# Fitting a helical minibinder to a FlaF family protein

A phenylalanine projects from a helix of our target, a flagellar FlaF family protein, in a site that mixes hydrophobic side chains with charged and polar ones. Facing it is a minibinder of 87 residues.

Target sequence: MTLNPYAAAETSAQPQNELEARALVRTASRLNNIKENWNEKSAELQEALDLNRKLWTIFITDVCDESNPLPVEIKQNIANLATFIFKQTFAIIAKPSPEALDTLININMNIARGLNEQSKRRIEEQQKKSEEQNPSQNNM

Starting binder: MSRSEREELKKEASQILALSEIRLMLWRIVELVPEVKETGDEEALEEIEELMRKIVRILKENDLWEEFGDVIEEFFEIMRERIEDSD

The predicted pose of the binder on its target:
Amino acid sequence: MTLNPYAAAETSAQPQNELEARALVRTASRLNNIKENWNEKSAELQEALDLNRKLWTIFITDVCDESNPLPVEIKQNIANLATFIFKQTFAIIAKPSPEALDTLININMNIARGLNEQSKRRIEEQQKKSEEQNPSQNNM
Amino acid sequence: MSRSEREELKKEASQILALSEIRLMLWRIVELVPEVKETGDEEALEEIEELMRKIVRILKENDLWEEFGDVIEEFFEIMRERIEDSD
Repeated sequence: MTLNPYAAAETSAQPQNELEARALVRTASRLNNIKENWNEKSAELQEALDLNRKLWTIFITDVCDESNPLPVEIKQNIANLATFIFKQTFAIIAKPSPEALDTLININMNIARGLNEQSKRRIEEQQKKSEEQNPSQNNM
Repeated sequence: MSRSEREELKKEASQILALSEIRLMLWRIVELVPEVKETGDEEALEEIEELMRKIVRILKENDLWEEFGDVIEEFFEIMRERIEDSD
């Protein structure tokens, strides 16, 4: 529809949190599709679990980078959640079933929601600063 | 963040990387089970046993055995049962 080069540039410059939230939702959706179509799609389980593992490995690598500005408590919570994800993945590999996927699906969706909520809070805090940027409160 | 907290995060990152490598070995074991069942492939059985020993060693070396030993032992039991059963 649009041939605007600025739209293409804006897409390629999306923030890391939005890309990660989208990957979490996409991976959870693929797992849910396998769950709902188990008889036909359980053969795709290994690849879907591999993608989820790769995503969480990227999360851990990024979180444990010393330059990552997140608070240490948040980094530790993400690391602990990742070990739980791996333990659940090992259990699923041992005994695959459609119901076993629920935990992974729910965790990915909850983390994606949390990333989106973090982005919304930053926007709301920027709006509050702008609305509260009254000469008596702030100089900007 | 203190030096101690930084060192703990680096240990947790190393543990996660070890778990990621163990996952590949678990899938390799799953892949080899039918070869043992269908053909009695002795080389495939030997590879499964080597992978099981390597998984245990890696978990112990990374201080993960206490947390993961139960799920890994259950995995090994299930794989051995599948080799012995003709499902």

That ring is the target's Phe90, and the binder approaches it with helices 1 and 3. Helix 1 also crosses the target's Val72, Ala79 and Phe86, while helix 3 lies along its Lys87, Ile93 and Ala94. Every structure here is predicted, and every verdict on binding is calculated from those structures rather than measured. Each mutant is made from, and compared with, the current lead, meaning the best design so far.

## The ends of the interface

Problem: What happens when the binder's Glu5 goes to Asp in helix 1 and its Arg53 to Glu in helix 2?

Solution: Predicted binding is essentially unchanged, and the starting design remains the lead. Asp5 keeps the negative charge and, though shorter, still reaches the target's Val72. Binder position 53 has no lasting contact with the target before or after, which may be why its charge can be reversed.

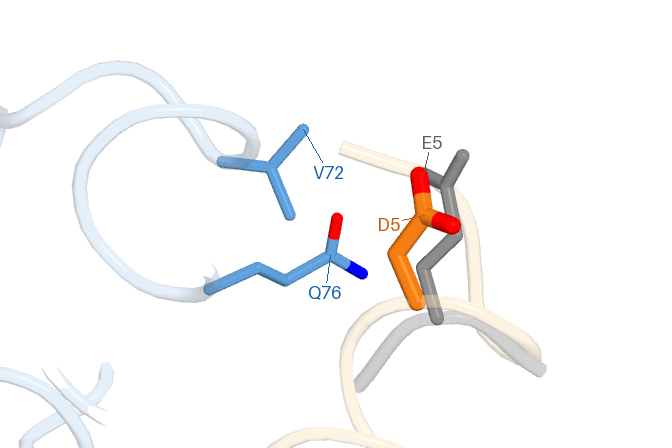
Glu5 to Asp beside the target's Val72 and Gln76, with the old side chain gray, the new one orange and target residues blue. Throughout, dashed lines are the polar contacts of just the one model drawn; a bond that most other predictions lack is treated as absent in the text.

Problem: Does moving a side-chain branch matter, as in Ile78 to Leu on the binder's helix 3?

Solution: The calculation has no real preference, so Ile78 stays. Both isomers rest against the target's Ala94, whose small methyl group seems to accept either shape. Elsewhere, the binder's Arg23 adds packing against the target's Asp50, to no evident benefit.

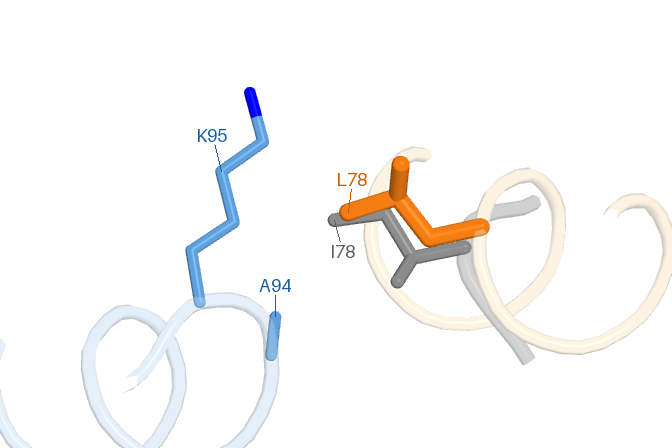
Ile78 to Leu, with the target's Ala94 and Lys95.

## Along helix 1

Problem: In the middle of the binder's helix 1, how do Ile16 to Asn and Leu19 to Met fare together?

Solution: This mutant is a poorer predicted binder and is set aside. In the lead, Ile16 sits among the target's Ile60, Ala82, Thr83 and Phe86, and Leu19 meets Phe86 and Phe90. The mutant cannot be placed reliably on the target. A polar amide plausibly suits that largely hydrophobic patch badly, but either mutation could be responsible.

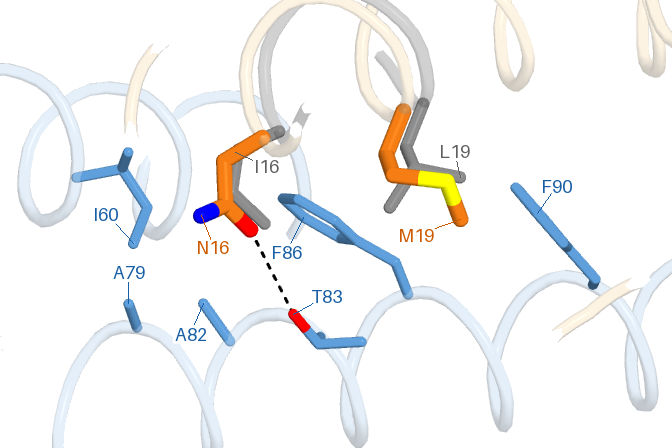
Ile16 to Asn and Leu19 to Met among the target's Ile60, Ala79, Ala82, Thr83, Phe86 and Phe90.

Problem: Earlier in the same helix, what do you expect from Arg6 to Lys with Glu12 to Tyr?

Solution: Predicted binding is greatly improved, and this mutant becomes the current lead. Lys6 gives up the contact that arginine makes with the target's Glu66. Tyr12 lies against the target's Ala79, as glutamate does, and the binder's Leu26 now reaches the target's Ile93. An uncharged ring may cover alanine better than a carboxylate can, although the two mutations cannot be credited separately.

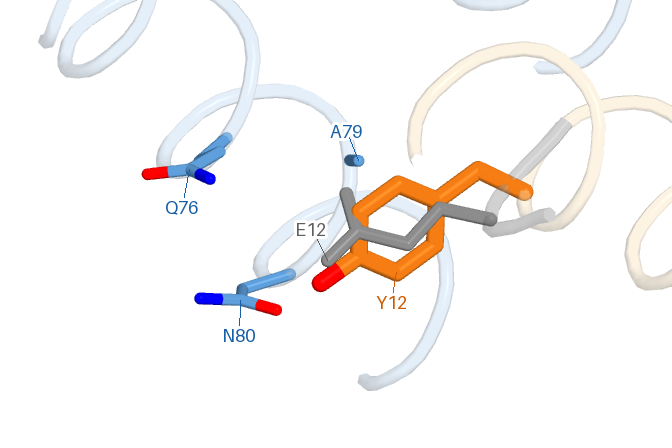
Glu12 to Tyr near the target's Gln76, Ala79 and Asn80.

Problem: What does the binder's Leu19 to Met do on its own?

Solution: The calculation strongly disfavors it, and Leu19 is kept. Leucine spans the target's Phe86 and Phe90, whereas with methionine no dependable arrangement of the complex emerges. Both side chains are hydrophobic, so the difference probably lies in shape: methionine is unbranched and has more flexibility to lose on binding.

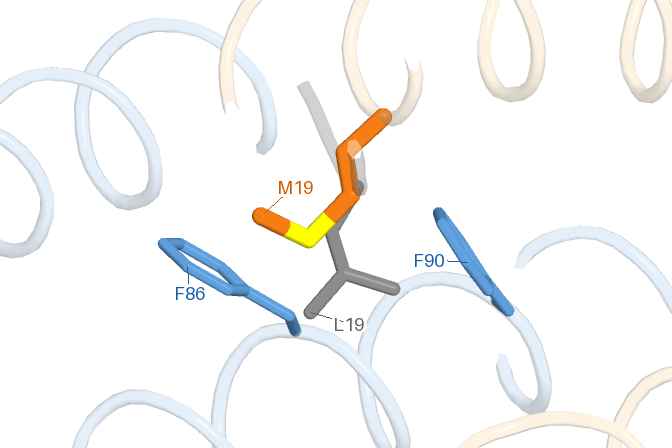
Leu19 to Met facing the target's Phe86 and Phe90.

Problem: Suppose we change Glu5 to Arg and Leu26 to Val, far apart on the binder's helix 1. What follows?

Solution: Predicted binding is reduced, and neither mutation is retained. Arg5 still touches the target's Val72, and Val26 its Phe90 and Ile93, but the binder's Phe75 loses hold of that isoleucine. The smaller valine may loosen the local packing, though the charge reversal could also contribute.

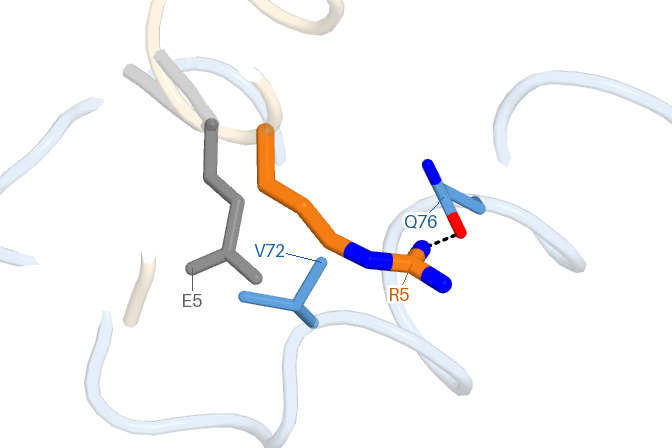
Glu5 to Arg, with the target's Val72 and Gln76.

## Around the target's aromatic rings

Problem: On the binder's helix 3, how does Phe68 to His combine with Ile78 to Leu?

Solution: By the model, this mutant is far less likely to bind, so the lead stands. Phe68 contacts the target's Thr83, Phe86, Lys87 and Phe90, of which His68 keeps only Lys87 and Phe90. Leu78 touches the target's Lys95 as well as Ala94. Since Leu78 alone is neutral in the starting design, suspicion falls on histidine and its reduced coverage.

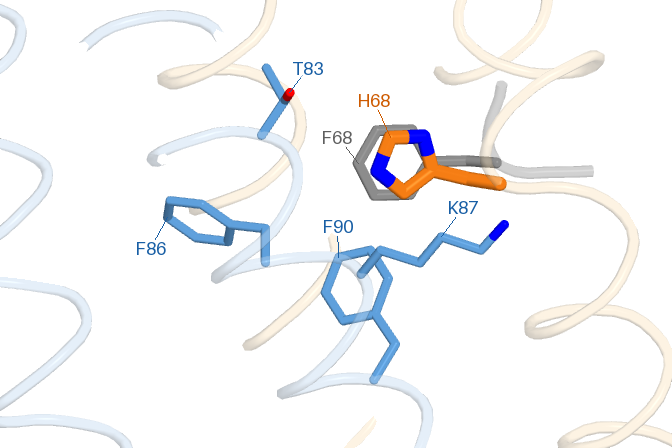
Phe68 to His beside the target's Thr83, Phe86, Lys87 and Phe90.

Problem: What if the binder's helix 1 takes Leu19 to Lys and Leu26 to Met?

Solution: The pair is predicted to destabilize the complex severely and is dropped. Both leucines lean on the target's Phe90, with Leu19 also against Phe86 and Leu26 against Ile93. The mutant has no trustworthy bound structure to inspect. Burying a charge at position 19 is a likely cost, but Met26 may share the blame.

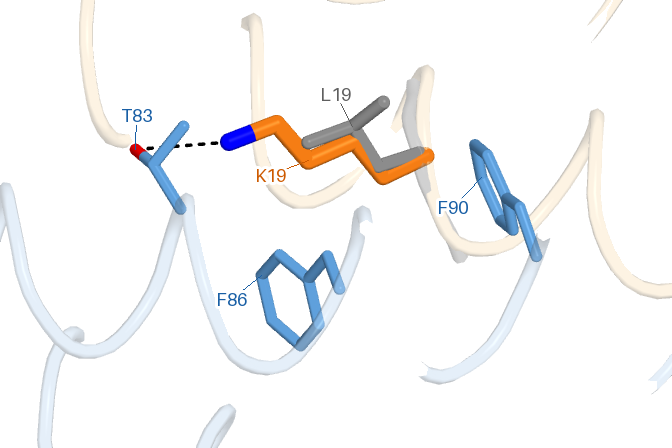
Leu19 to Lys, with the target's Thr83, Phe86 and Phe90.

Problem: How does the binder respond to Phe68 to Ile and Phe75 to Pro, both in helix 3?

Solution: It becomes a much poorer predicted binder, and the lead keeps both rings. They normally cover the target from Thr83 to Ala94, and without them the model finds no convincing placement. Proline lacks the backbone NH needed for helical hydrogen bonding, so a distorted helix may compound the loss of aromatic surface.

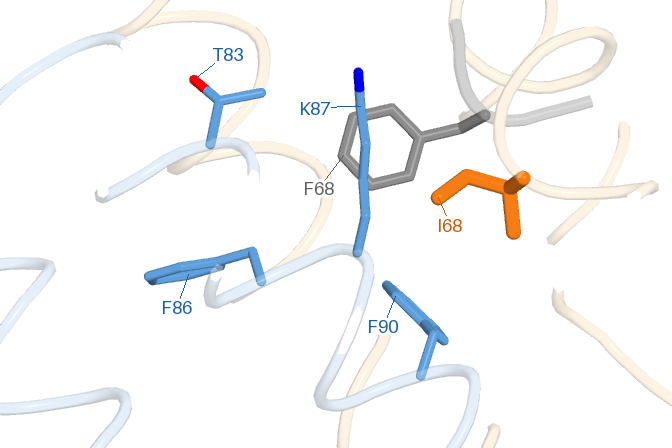
Phe68 to Ile near the target's Thr83, Phe86, Lys87 and Phe90.

Problem: What about the binder's Phe75 to Met, with nothing else changed?

Solution: Predicted binding is sharply reduced, and Phe75 stays. Its ring lies over the target's Ile93 and Ala94, while the methionine mutant's position on the target is uncertain. Methionine is comfortable in helices, so this result points to the value of a broad, rigid side chain here.

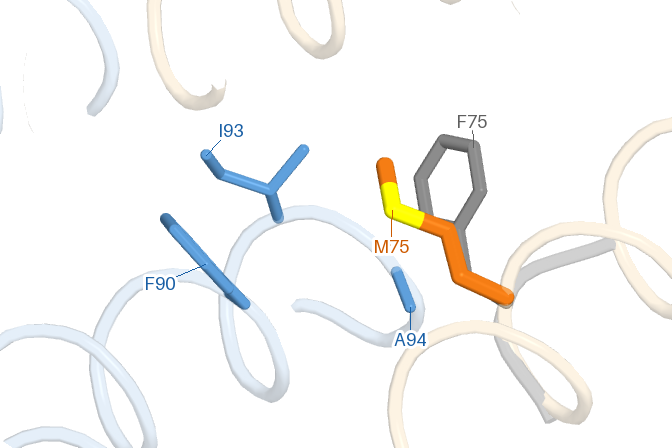
Phe75 to Met, with the target's Phe90, Ile93 and Ala94.

## The middle of helix 1 and the polar rim

Problem: What is the effect of Ala13 to Lys in the binder's helix 1?

Solution: The calculation strongly favors it, and Lys13 joins the current lead. Like alanine, it touches the target's Cys64, and the binder's Leu19 gains contact with the target's Thr83. Lysine's long hydrocarbon stem may offer extra packing while its charge stays in water. No new salt bridge appears, however, and the contacts do not fully explain so large a gain.

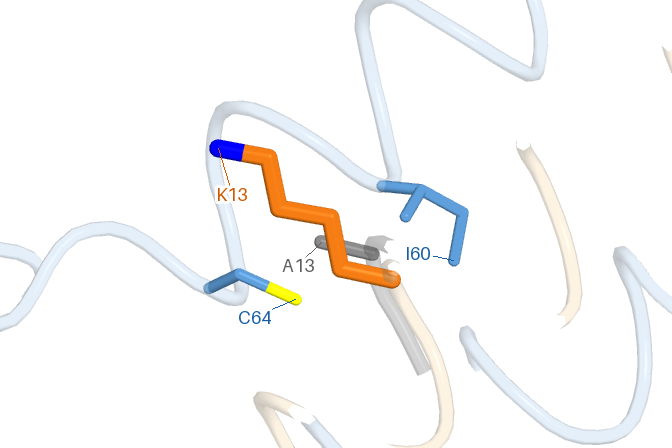
Ala13 to Lys beside the target's Ile60 and Cys64.

Problem: With Lys13 in the binder, how does Leu19 to Met fare?

Solution: It is predicted to destabilize the complex, and leucine remains. Met19 keeps the target's Phe86 and makes a backbone hydrogen bond to the target's Arg53, but leaves Thr83 and Phe90. The binder's Ile16 also loses the target's Ala82 and Thr83, and its Tyr12 loses a hydrogen bond to Asn80. Methionine seems to disturb the seating of the helix beyond its own position.

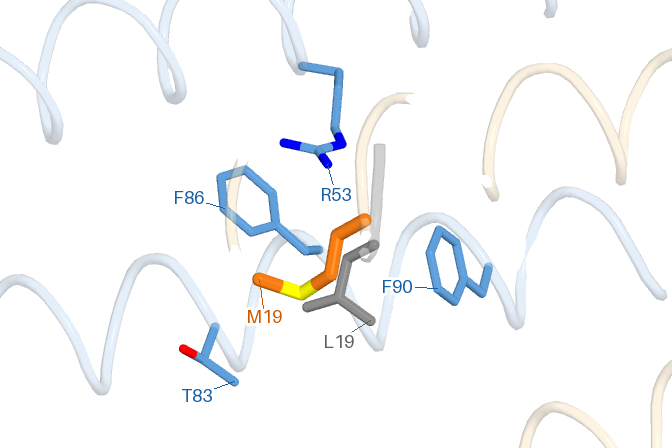
Leu19 to Met among the target's Arg53, Thr83, Phe86 and Phe90.

Problem: What comes of shortening an acid on the binder's helix 3, Glu74 to Asp?

Solution: Predicted binding stays about level, and the mutation is not adopted. Neither acid holds a consistent target contact in this comparison, which may explain the indifference. The binder's Ile78 slips off the target's Ala94 without apparent cost.

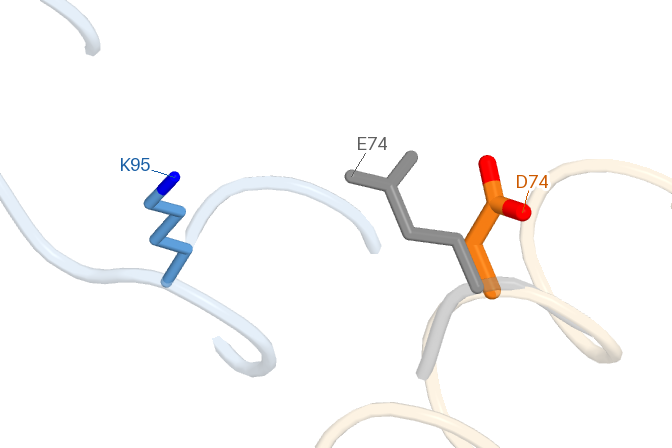
Glu74 to Asp, with the target's Lys95.

Problem: Back on the binder's helix 1, what does Lys13 to Asn do?

Solution: The model makes this mutant less likely to bind, so Lys13 is retained. Both residues touch the target's Cys64, leaving the contacts no help in separating them. Since lysine outperforms both alanine and asparagine, its length, its positive charge or both may matter.

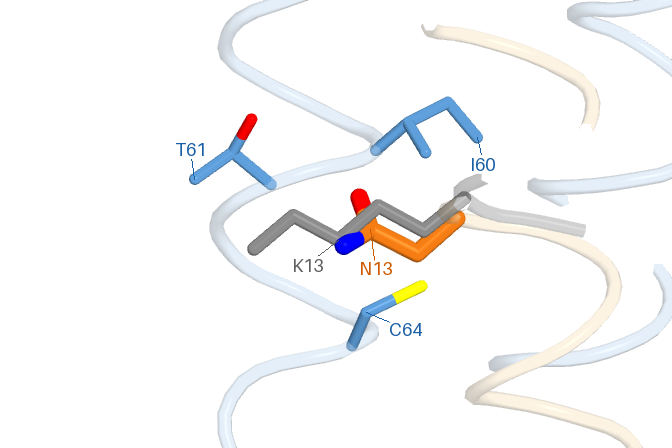
Lys13 to Asn near the target's Ile60, Thr61 and Cys64.

Problem: On that same helix, how do you rate Glu8 to Leu together with Arg23 to Gln?

Solution: This is a better predicted binder, and both mutations enter the current lead. Leu8 packs against the target's Gln76 in place of a hydrogen bond. Arg23 has a salt bridge to the target's Asp50, but also lies close to the target's positively charged Arg53. Neutral Gln23 gives up both attraction and repulsion, hydrogen bonds to the backbone of the target's Leu49, and adds Thr89 and Ile93 to its packing against Arg53 and Phe90.

The binder's Ser20 now hydrogen bonds to that Arg53, while its Tyr12 trades a hydrogen bond to the target's Asn80 for contact with Cys64 and Gln76. Relief of repulsion is a reasonable explanation, but Leu8 may contribute too.

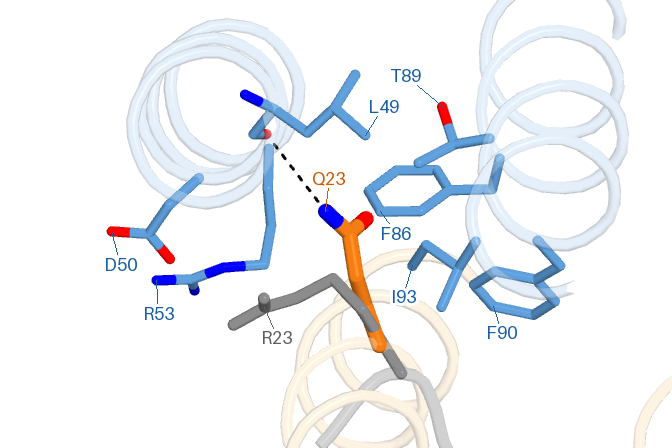
Arg23 to Gln among the target's Leu49, Asp50, Arg53, Phe86, Thr89, Phe90 and Ile93.

## The edge near Ala94 and the binder's aromatic side chains

Problem: Far along the binder's helix 3, what happens with Arg82 to Leu?

Solution: The calculation rates the two about equally, and the lead keeps Arg82. Arginine hydrogen bonds to the backbone of the target's Ala94, whereas leucine finds no regular partner. A bond at the edge competes with water and may be worth little.

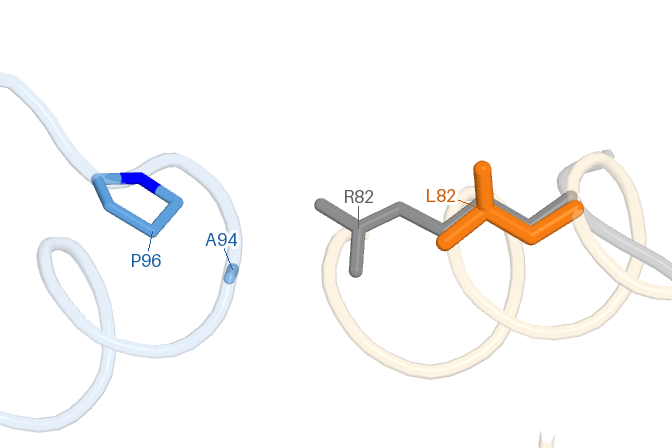
Arg82 to Leu, with the target's Ala94 and Pro96.

Problem: What do you predict for Tyr12 to Leu in the binder's helix 1?

Solution: Predicted binding is about the same, and Tyr12 stays. Leucine still packs against the target's Gln76 and Ala79, but lacks tyrosine's hydrogen bond to Gln76 and its reach to Cys64. The binder's Ile16 and Phe75 also lose the target's Thr57 and Ile93, respectively. Uncharged bulk may therefore matter more here than the ring or hydroxyl.

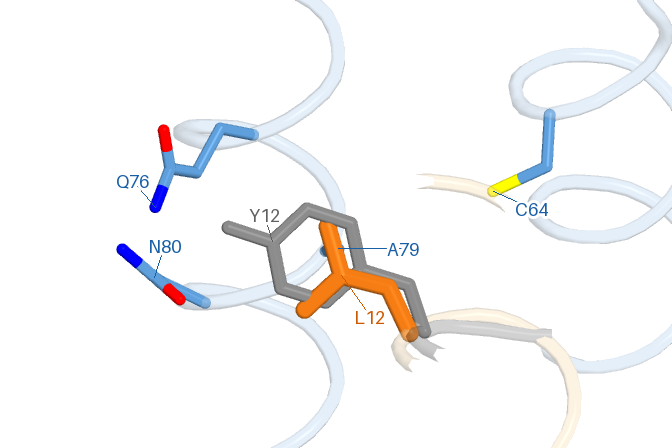
Tyr12 to Leu beside the target's Cys64, Gln76, Ala79 and Asn80.

Problem: How do Met1 to His, in the binder's opening loop, and Phe68 to Gln, in its helix 3, work out?

Solution: The mutant is about as likely to bind, by the model, and the lead is kept. His1 lets go of the target's Val72. Gln68 leaves the target's Phe86 and Phe90, but holds Lys87 and hydrogen bonds to the backbone of Thr83. The binder's Ser20 and Leu26 lose their links to the target's Thr57 and Ile93. The new hydrogen bond, absent with His68, may offset the lost packing, so position 68 apparently need not be aromatic in this lead.

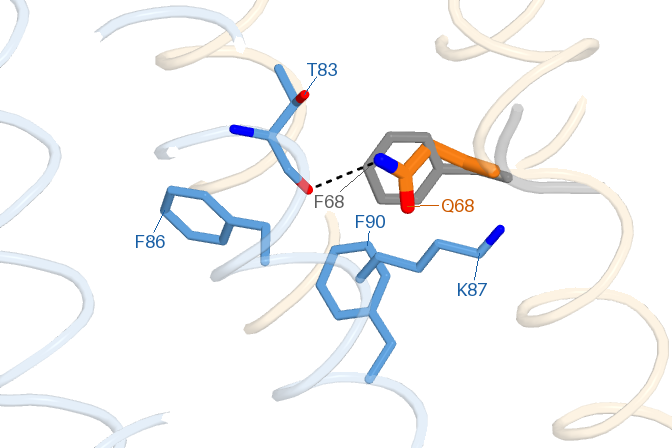
Phe68 to Gln, with the target's Thr83, Phe86, Lys87 and Phe90.

Problem: What results from Leu19 to Ile in the binder's helix 1 with Phe75 to Tyr in its helix 3?

Solution: The pair is neither favored nor disfavored by the calculation, and is not carried forward. Ile19 keeps the target's Thr83 and Phe86 but not Phe90, and Tyr75 keeps Ala94 but not Ile93. The binder's Ile16 also loses Thr83. Unlike methionine, these replacements preserve branching at 19 and a ring at 75, which may be why they are tolerated.

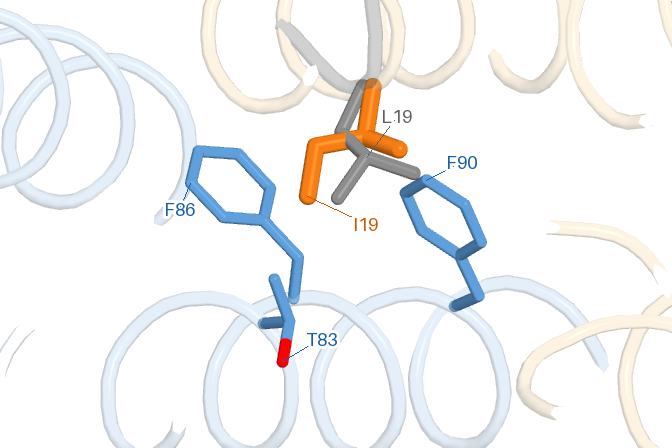
Leu19 to Ile facing the target's Thr83, Phe86 and Phe90.

## The whole interface

The best design carries Arg6 to Lys, Glu8 to Leu, Glu12 to Tyr, Ala13 to Lys and Arg23 to Gln. It is a far better predicted binder than the start, and its interface is modelled with confidence.

Final binder: MSRSEKELLKKYKSQILALSEIQLMLWRIVELVPEVKETGDEEALEEIEELMRKIVRILKENDLWEEFGDVIEEFFEIMRERIEDSD

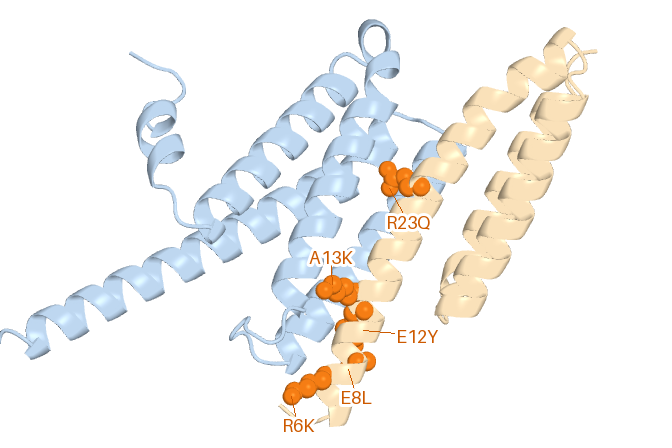
The final complex, with the target pale blue, the binder pale orange and side chains that differ from the start as orange spheres.

What does this target want? The predictions favor a hydrophobic center, with the binder's Ile16, Leu19, Leu26 and Phe75 covering the target from Ile60 and Phe86 across Phe90 to Ile93 and Ala94. Position 19 does best with a branched aliphatic side chain and position 75 with an aromatic ring. Position 68 accepts phenylalanine, or a glutamine that bonds to the target's backbone.

Around that center, the calculations favor lysine at binder position 13, which meets the target's Thr61 in the final model, and a sizeable uncharged residue at 12, over its Ala79. They also favor neutral Gln23 beside the target's Arg53, at least in company with Leu8. Conservative changes at binder positions 5, 74 and 78 make little predicted difference, as does losing the hydrogen bond at 82.

The predictions argue most directly against methionine at 19 or 75 and against alanine or asparagine at 13. Asn16, Lys19, His68 and Pro75 also look worth avoiding, although each appears only alongside another mutation.